# Shaping a nanobody against a bacterial ABM domain-containing protein

Target sequence: MTTLFVRHDVSDYAAWRKVYDEFRPVQKANGVTAEAVYQATDNPNDVTVTHEFATIEAAQAFGKLEELKAAMRKGGVLGTPTVWFTNKA

Starting nanobody: EVQLVESGGGLVQPGRSLTLSCAASGFTAEDYETGWYRQAPGKQRELVAAIAFGGTKYADSVKGRFTISRDNAKNSIYLQMNSLRPEDTALYYCAAHDFFAPEPSYWGQGTQVTVSS

In silico complex, binder last:
């Protein structure tokens, strides 16, 4: 089981969350089995997202979707996201 | 096929300006962190400026003098270099980093900027 972590600032959390929620069907269609959204305790626009996948290959393929990058742009992501892949220990 | 092609380098006097251009093909530059690196003789390659989504970042040594921009219609990235100094002399590279990859994925060949009297 692979978890993809993505952390980035957003310009406005509520606007970003609306786009994120609209994207959820695309997540499911592309192998996301569970997701969660976290806000930094000292900055609600500092957002971390987790997406779980059955395999690292599914997680890597999801990261290549143009739809994902377009959603991040539409959602008001600021600057370069921090991205890393993990296996559940 | 991915290409990054830099242009606009040259020899200029101190205090003058140059604009570097980077034409990207084979990918959508708007969806990447794109930017400029430079390498002076005997030094390591260093980040000069980068743009990703609605954010920019600059090396401290160029802040206030250099401006990065992107033209999404032309799939191109620009570096406006004002108040050039001899220490800005370097080979300037355009680069692109896919956020989901561990390192910058694509590099241009570089364009030389020489600031000298």
């Amino acid at each position: 089981m692979t978890t993809l972590f993505v952390r980035h600032d957003v310009s406005d959390y509520a606007a970003w969350r609306k786009v994120y929620d609209e994207f959820r069907p695309v997540q499911k269609a592309n192998g996301v089995t569970a997701e969660a959204v976290y806000q930094a305790t000292d900055n609600p626009n500092d957002v971390t997202v987790t997406h779980e996948f059955a395999t690292i290959e599914a997680a890597q393929a999801f990261g290549k979707l143009e739809e994902l990058k377009a959603a991040m742009r539409k959602g008001g992501v600021l600057g370069t996201p921090t991205v890393w892949f993990t296996n559940k220990a | 096929e991915v290409q990054l092609v830099e242009s606009g380098g040259g020899l200029v006097q101190p205090g003058r300006s140059l604009t570097l251009s980077c034409a990207a093909s084979g990918f959508t530059a708007e969806d990447y962190e794109t930017g400029w690196y430079r390498q002076a003789p005997g030094k390591q390659r260093e980040l000069v400026a980068a743009i990703a989504f609605g954010g920019t970042k600059y090396a401290d040594s160029v802040k206030g003098r250099f401006t990065i921009s992107r033209d999404n219609a032309k799939n191109s990235i620009y570096l406006q270099m004002n108040s050039l100094r001899p220490e800005d002399t370097a080979l300037y590279y355009c680069a692109a980093h896919d956020f989901f990859a561990p390192e910058p994925s694509y590099w241009g060949q570089g364009t030389q900027v020489t600031v000298s009297s």

The target's site combines a helical stretch (G63 to R73), a loop (V77 to P81) and hydrophobic strand residues (L4, V6, V83, F85). Numbering is sequential along each chain, with no antibody scheme. Every structure and binding outcome here is computed, and none is measured.

Each trial makes replacements in the incumbent, the best nanobody so far.

## Trial 1

Q: What do E30Y in CDR1 and F100E in CDR3 do together?

A: The variant is predicted to bind far worse, with no reliable pose. It gives up E30's salt bridge to target R73 and F100's packing against target L4, G63, L68, M72 and V83. Burying a charge there is probably costly, but either replacement could be responsible.

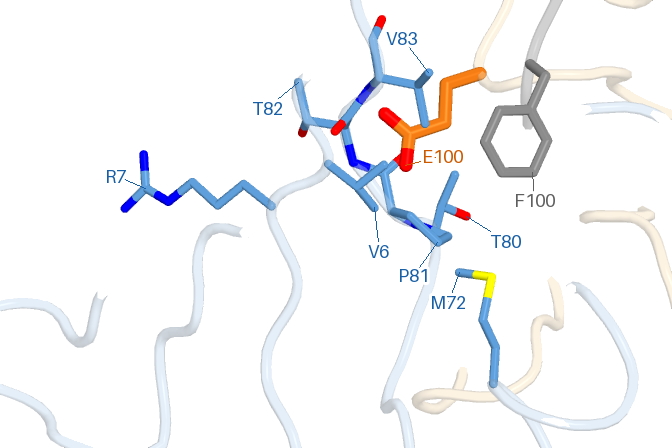
F100E overlaid on the incumbent's pose, with the old side chain gray, the new orange and target residues, including V6, M72 and V83, blue. These views use one predicted model apiece and draw its polar contacts as dashes; some don't hold up in repeat predictions, and the text doesn't count them.

## Trial 2

Q: How does D31Y, an aromatic replacement in CDR1, fare?

A: It is predicted to bind better and becomes the incumbent. Aspartate touches target K69 and forms a salt bridge with R73, whereas tyrosine lies against K69, A70 and R73. Broader packing apparently outweighs the lost charge pair.

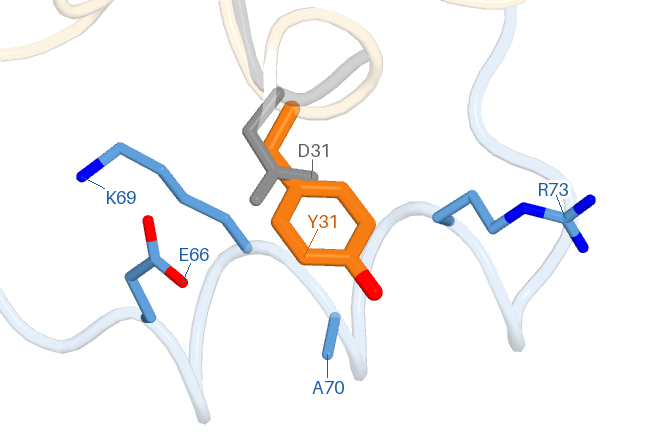
D31Y beside target E66, K69, A70 and R73.

## Trial 3

Q: What about Y31I, exchanging the ring for a branched chain?

A: Predicted binding is far weaker. Tyrosine's contacts with target K69, A70 and R73 give way to an uncertain pose, suggesting that hydrophobicity alone is insufficient.

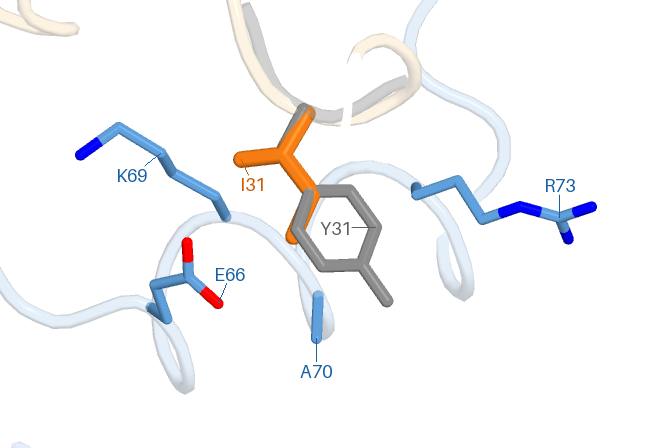
Y31I overlaid on the incumbent's pose near target K69, A70 and R73.

## Trial 4

Q: What happens when D98N neutralizes a CDR3 acid?

A: The nanobody is predicted to bind much more weakly and cannot be placed confidently. D98 forms a salt bridge with target K69. Asparagine is similar in size, so the charge is probably what matters.

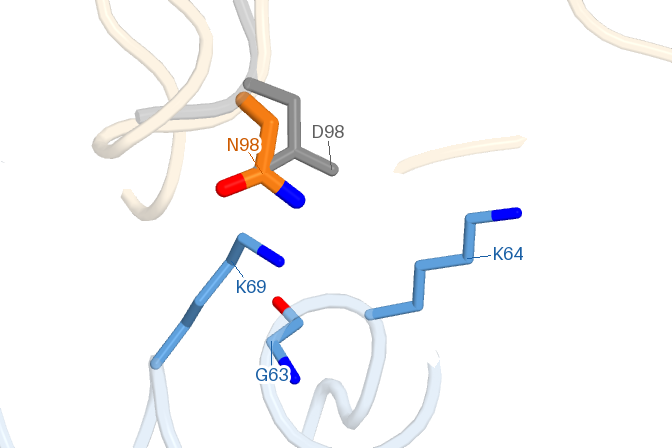
D98N overlaid on the incumbent's pose near target G63, K64 and K69.

## Trial 5

Q: What follows from adding a CDR2 side chain with G55R?

A: This design is predicted to bind more tightly and takes over as incumbent. Glycine only grazes target G79, while arginine packs against D9, L78 and G79 and pairs with D9's charge. Binder F53 also gains contact with target L78 and a backbone hydrogen bond to G79, suggesting a better-seated CDR2.

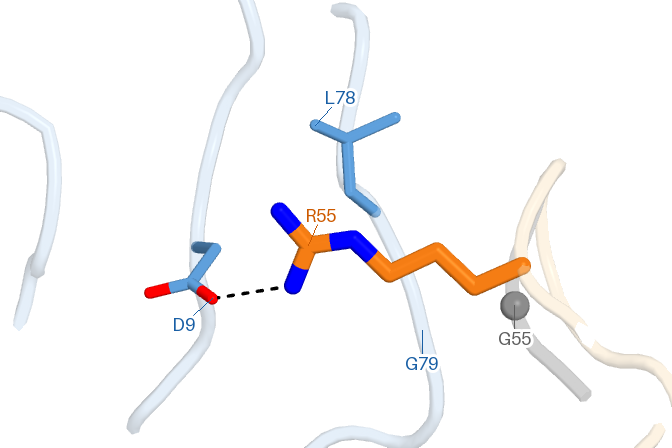
G55R beside target D9, L78 and G79.

## Trial 6

Q: How does Y31V compare?

A: It is predicted to bind worse. In this incumbent, tyrosine spans target E66, K69, A70 and R73. Valine reaches only K69, so it probably covers too little of the helix.

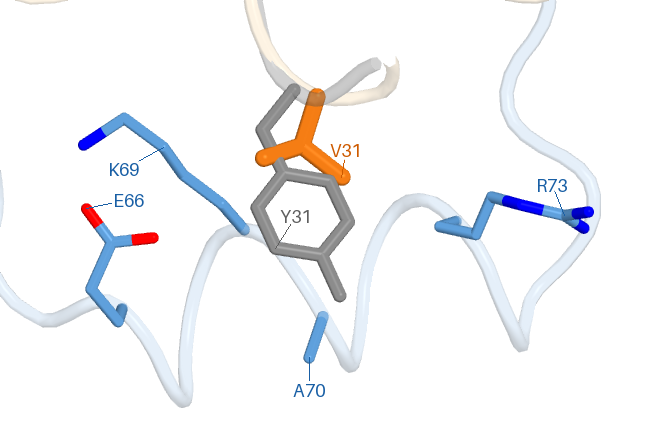
Y31V beside target E66, K69, A70 and R73.

## Trial 7

Q: What comes of combining R55I with H97R in CDR3?

A: The pair is predicted to bind better, and both replacements enter the incumbent. I55 keeps the packing against target L78 and G79 but loses the D9 salt bridge. R97 just brushes target T80, whereas histidine makes no steady contact. Binder Y32, F53 and F100 lose contact with target K69, P81 and M72, respectively. These contacts do not explain the gain, and neither replacement can be credited alone.

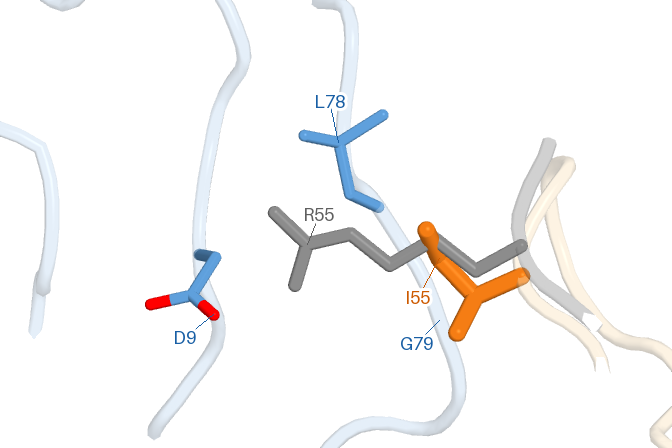
R55I beside target D9, L78 and G79.

## Trial 8

Q: What does restoring aspartate with Y31D do now?

A: Weaker binding is predicted. Aspartate regains the salt bridge to target R73 and still touches K69, but loses A70 and sits near the like-charged E66. Repulsion and reduced packing may outweigh binder Y32's added contacts with target E66 and K69.

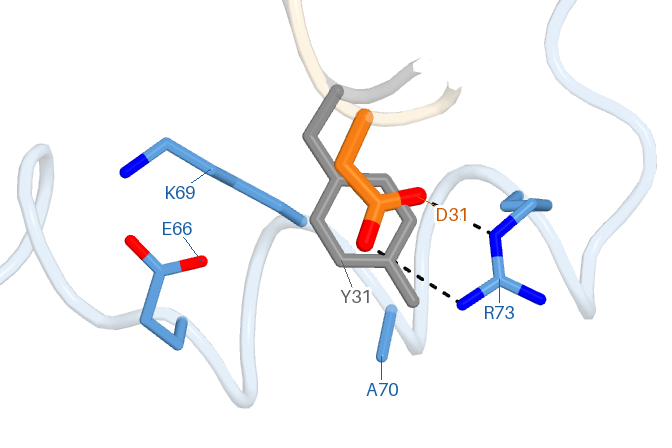
Y31D beside target E66, K69, A70 and R73.

## Trial 9

Q: And the neutral, polar replacement Y31Q?

A: It is predicted to bind far worse. Glutamine hydrogen-bonds to target E66 and touches K69 and A70, while binder Y32 gains contacts with E66 and K69. Tyrosine's packing against target R73 is lost, though the contacts hardly explain so large a drop.

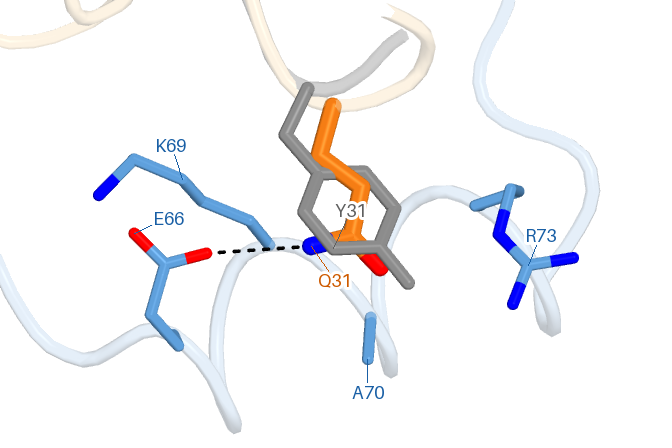
Y31Q beside target E66, K69, A70 and R73.

## Trial 10

Q: How do two tyrosines, E30Y and F53Y, fare?

A: Together they give far weaker predicted binding and no dependable pose. E30's salt bridge to target R73 is removed, and a hydroxyl joins the ring that rests against target M72, R73, V77, L78 and G79. Their effects cannot be separated.

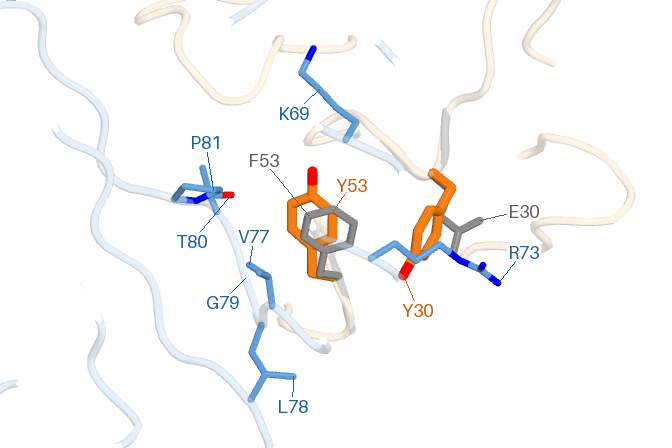
E30Y and F53Y overlaid on the incumbent's pose near target R73, V77 and L78.

## Trial 11

Q: What does E33S do in CDR1?

A: The variant is predicted to bind far more weakly. Glutamate packs against target T80 and hydrogen-bonds to it. Serine scarcely reaches T80 and is probably too short to substitute.

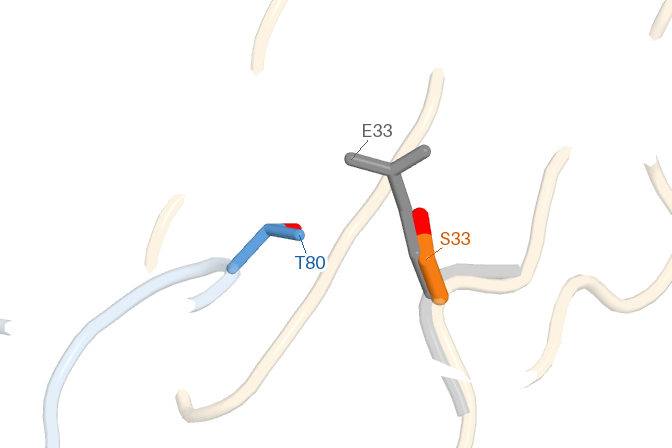
E33S beside target T80.

## Trial 12

Q: What if F53L makes this CDR2 position aliphatic?

A: Predicted binding is worse. Leucine keeps most of phenylalanine's contacts, including the backbone hydrogen bond to target G79, but loses M72. Binder F99 and F100 pick up M72, and F99 trades target T80 for K69. The smaller side chain may fill the space less well.

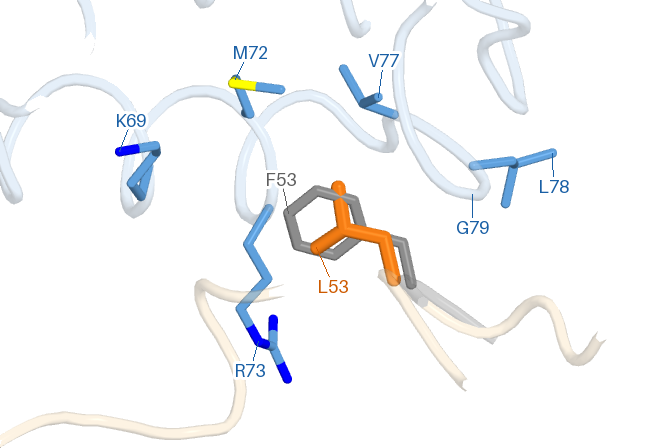
F53L beside target M72, R73, V77, L78 and G79.

## Trial 13

Q: What is the effect of E30W alone?

A: This nanobody is predicted to bind much worse. Tryptophan still rests against target R73 but cannot form glutamate's salt bridge, which suggests that charge matters more than bulk here.

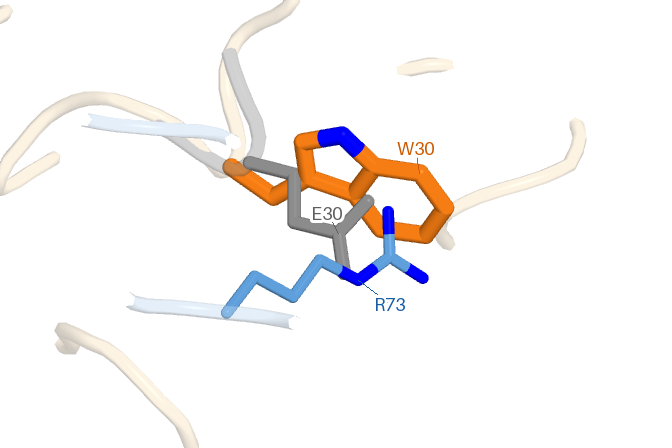
E30W beside target R73.

## Trial 14

Q: How does a larger ring, F53W, compare?

A: Far weaker binding is predicted. Tryptophan retains most of phenylalanine's contacts, and binder F100 gains target M72. However, binder A52 loses its backbone hydrogen bond to target G79, and binder E30 loses packing against target R73. The extra bulk may displace its neighbours.

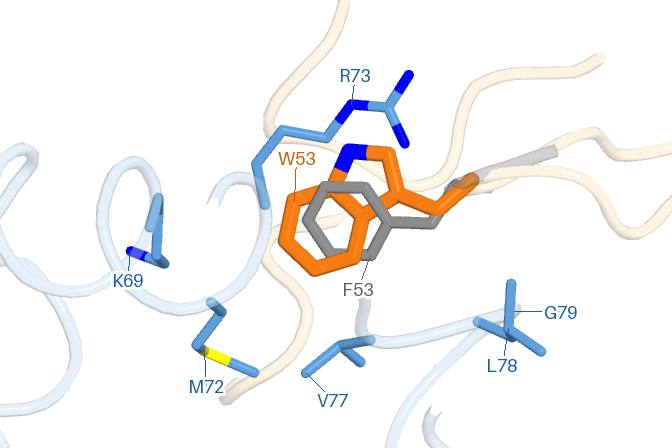
F53W beside target M72, R73, V77, L78 and G79.

## Trial 15

Q: What results from T28R with F100S?

A: The combination is predicted to bind far worse, and its pose is uncertain. T28 only skims target E66, whereas F100 nestles among target L4, V6, G63, L68, K69 and V83. Losing the ring is a plausible cause, but it is not tested alone.

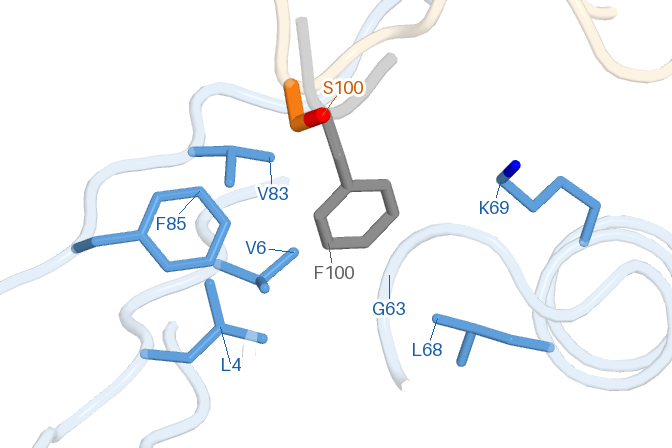
F100S overlaid on the incumbent's pose near target L4, V6, L68 and V83.

## Trial 16

Q: What about F53Q with F99V?

A: This variant is predicted to bind much more weakly, with no trustworthy pose. It removes the F53 ring from between the target's helix and loop, and the F99 ring from target T80 and P81. Either loss, or both, may matter.

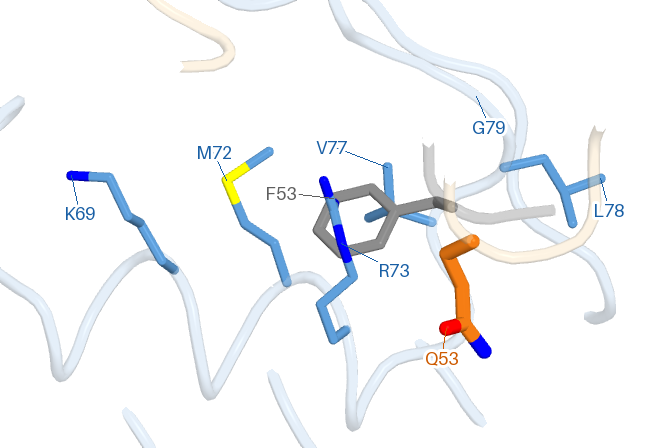
F53Q beside target M72, R73, V77, L78 and G79.

## What the predictions favor

The best design is the incumbent from trial 7, carrying D31Y, G55I and H97R relative to the start. It is predicted to bind far better than the starting nanobody, with moderate confidence in the modelled interface.

Final nanobody: EVQLVESGGGLVQPGRSLTLSCAASGFTAEYYETGWYRQAPGKQRELVAAIAFGITKYADSVKGRFTISRDNAKNSIYLQMNSLRPEDTALYYCAARDFFAPEPSYWGQGTQVTVSS

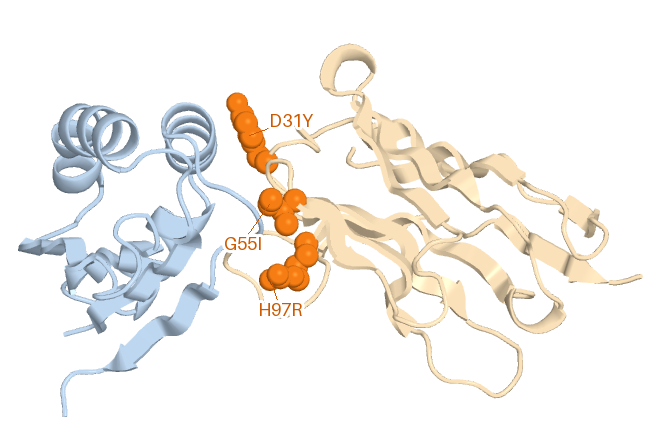
The final complex, with the target pale blue, the binder pale orange and side chains that differ from the start as orange spheres.

Against the target's helix, the predictions favor acids at binder positions 30 and 98, pairing with target R73 and K69, and tyrosine at 31, lying across E66, K69, A70 and R73.

Along the target's loop, they favor binder E33 reaching T80, and backbone hydrogen bonds from binder A52 and F53 to G79. Phenylalanine suits position 53 better than leucine or tryptophan. Position 55 benefits from a side chain against target L78 and G79, although isoleucine is supported only together with R97.

Binder F99 covers target T80 and P81, and binder F100 meets the hydrophobic strand residues. Both rings appear worth keeping, though the evidence comes from paired replacements.

The predictions argue against removing the acids at binder positions 30, 33 or 98, resizing the side chain at 53, or exchanging Y31 for a smaller aliphatic or polar residue.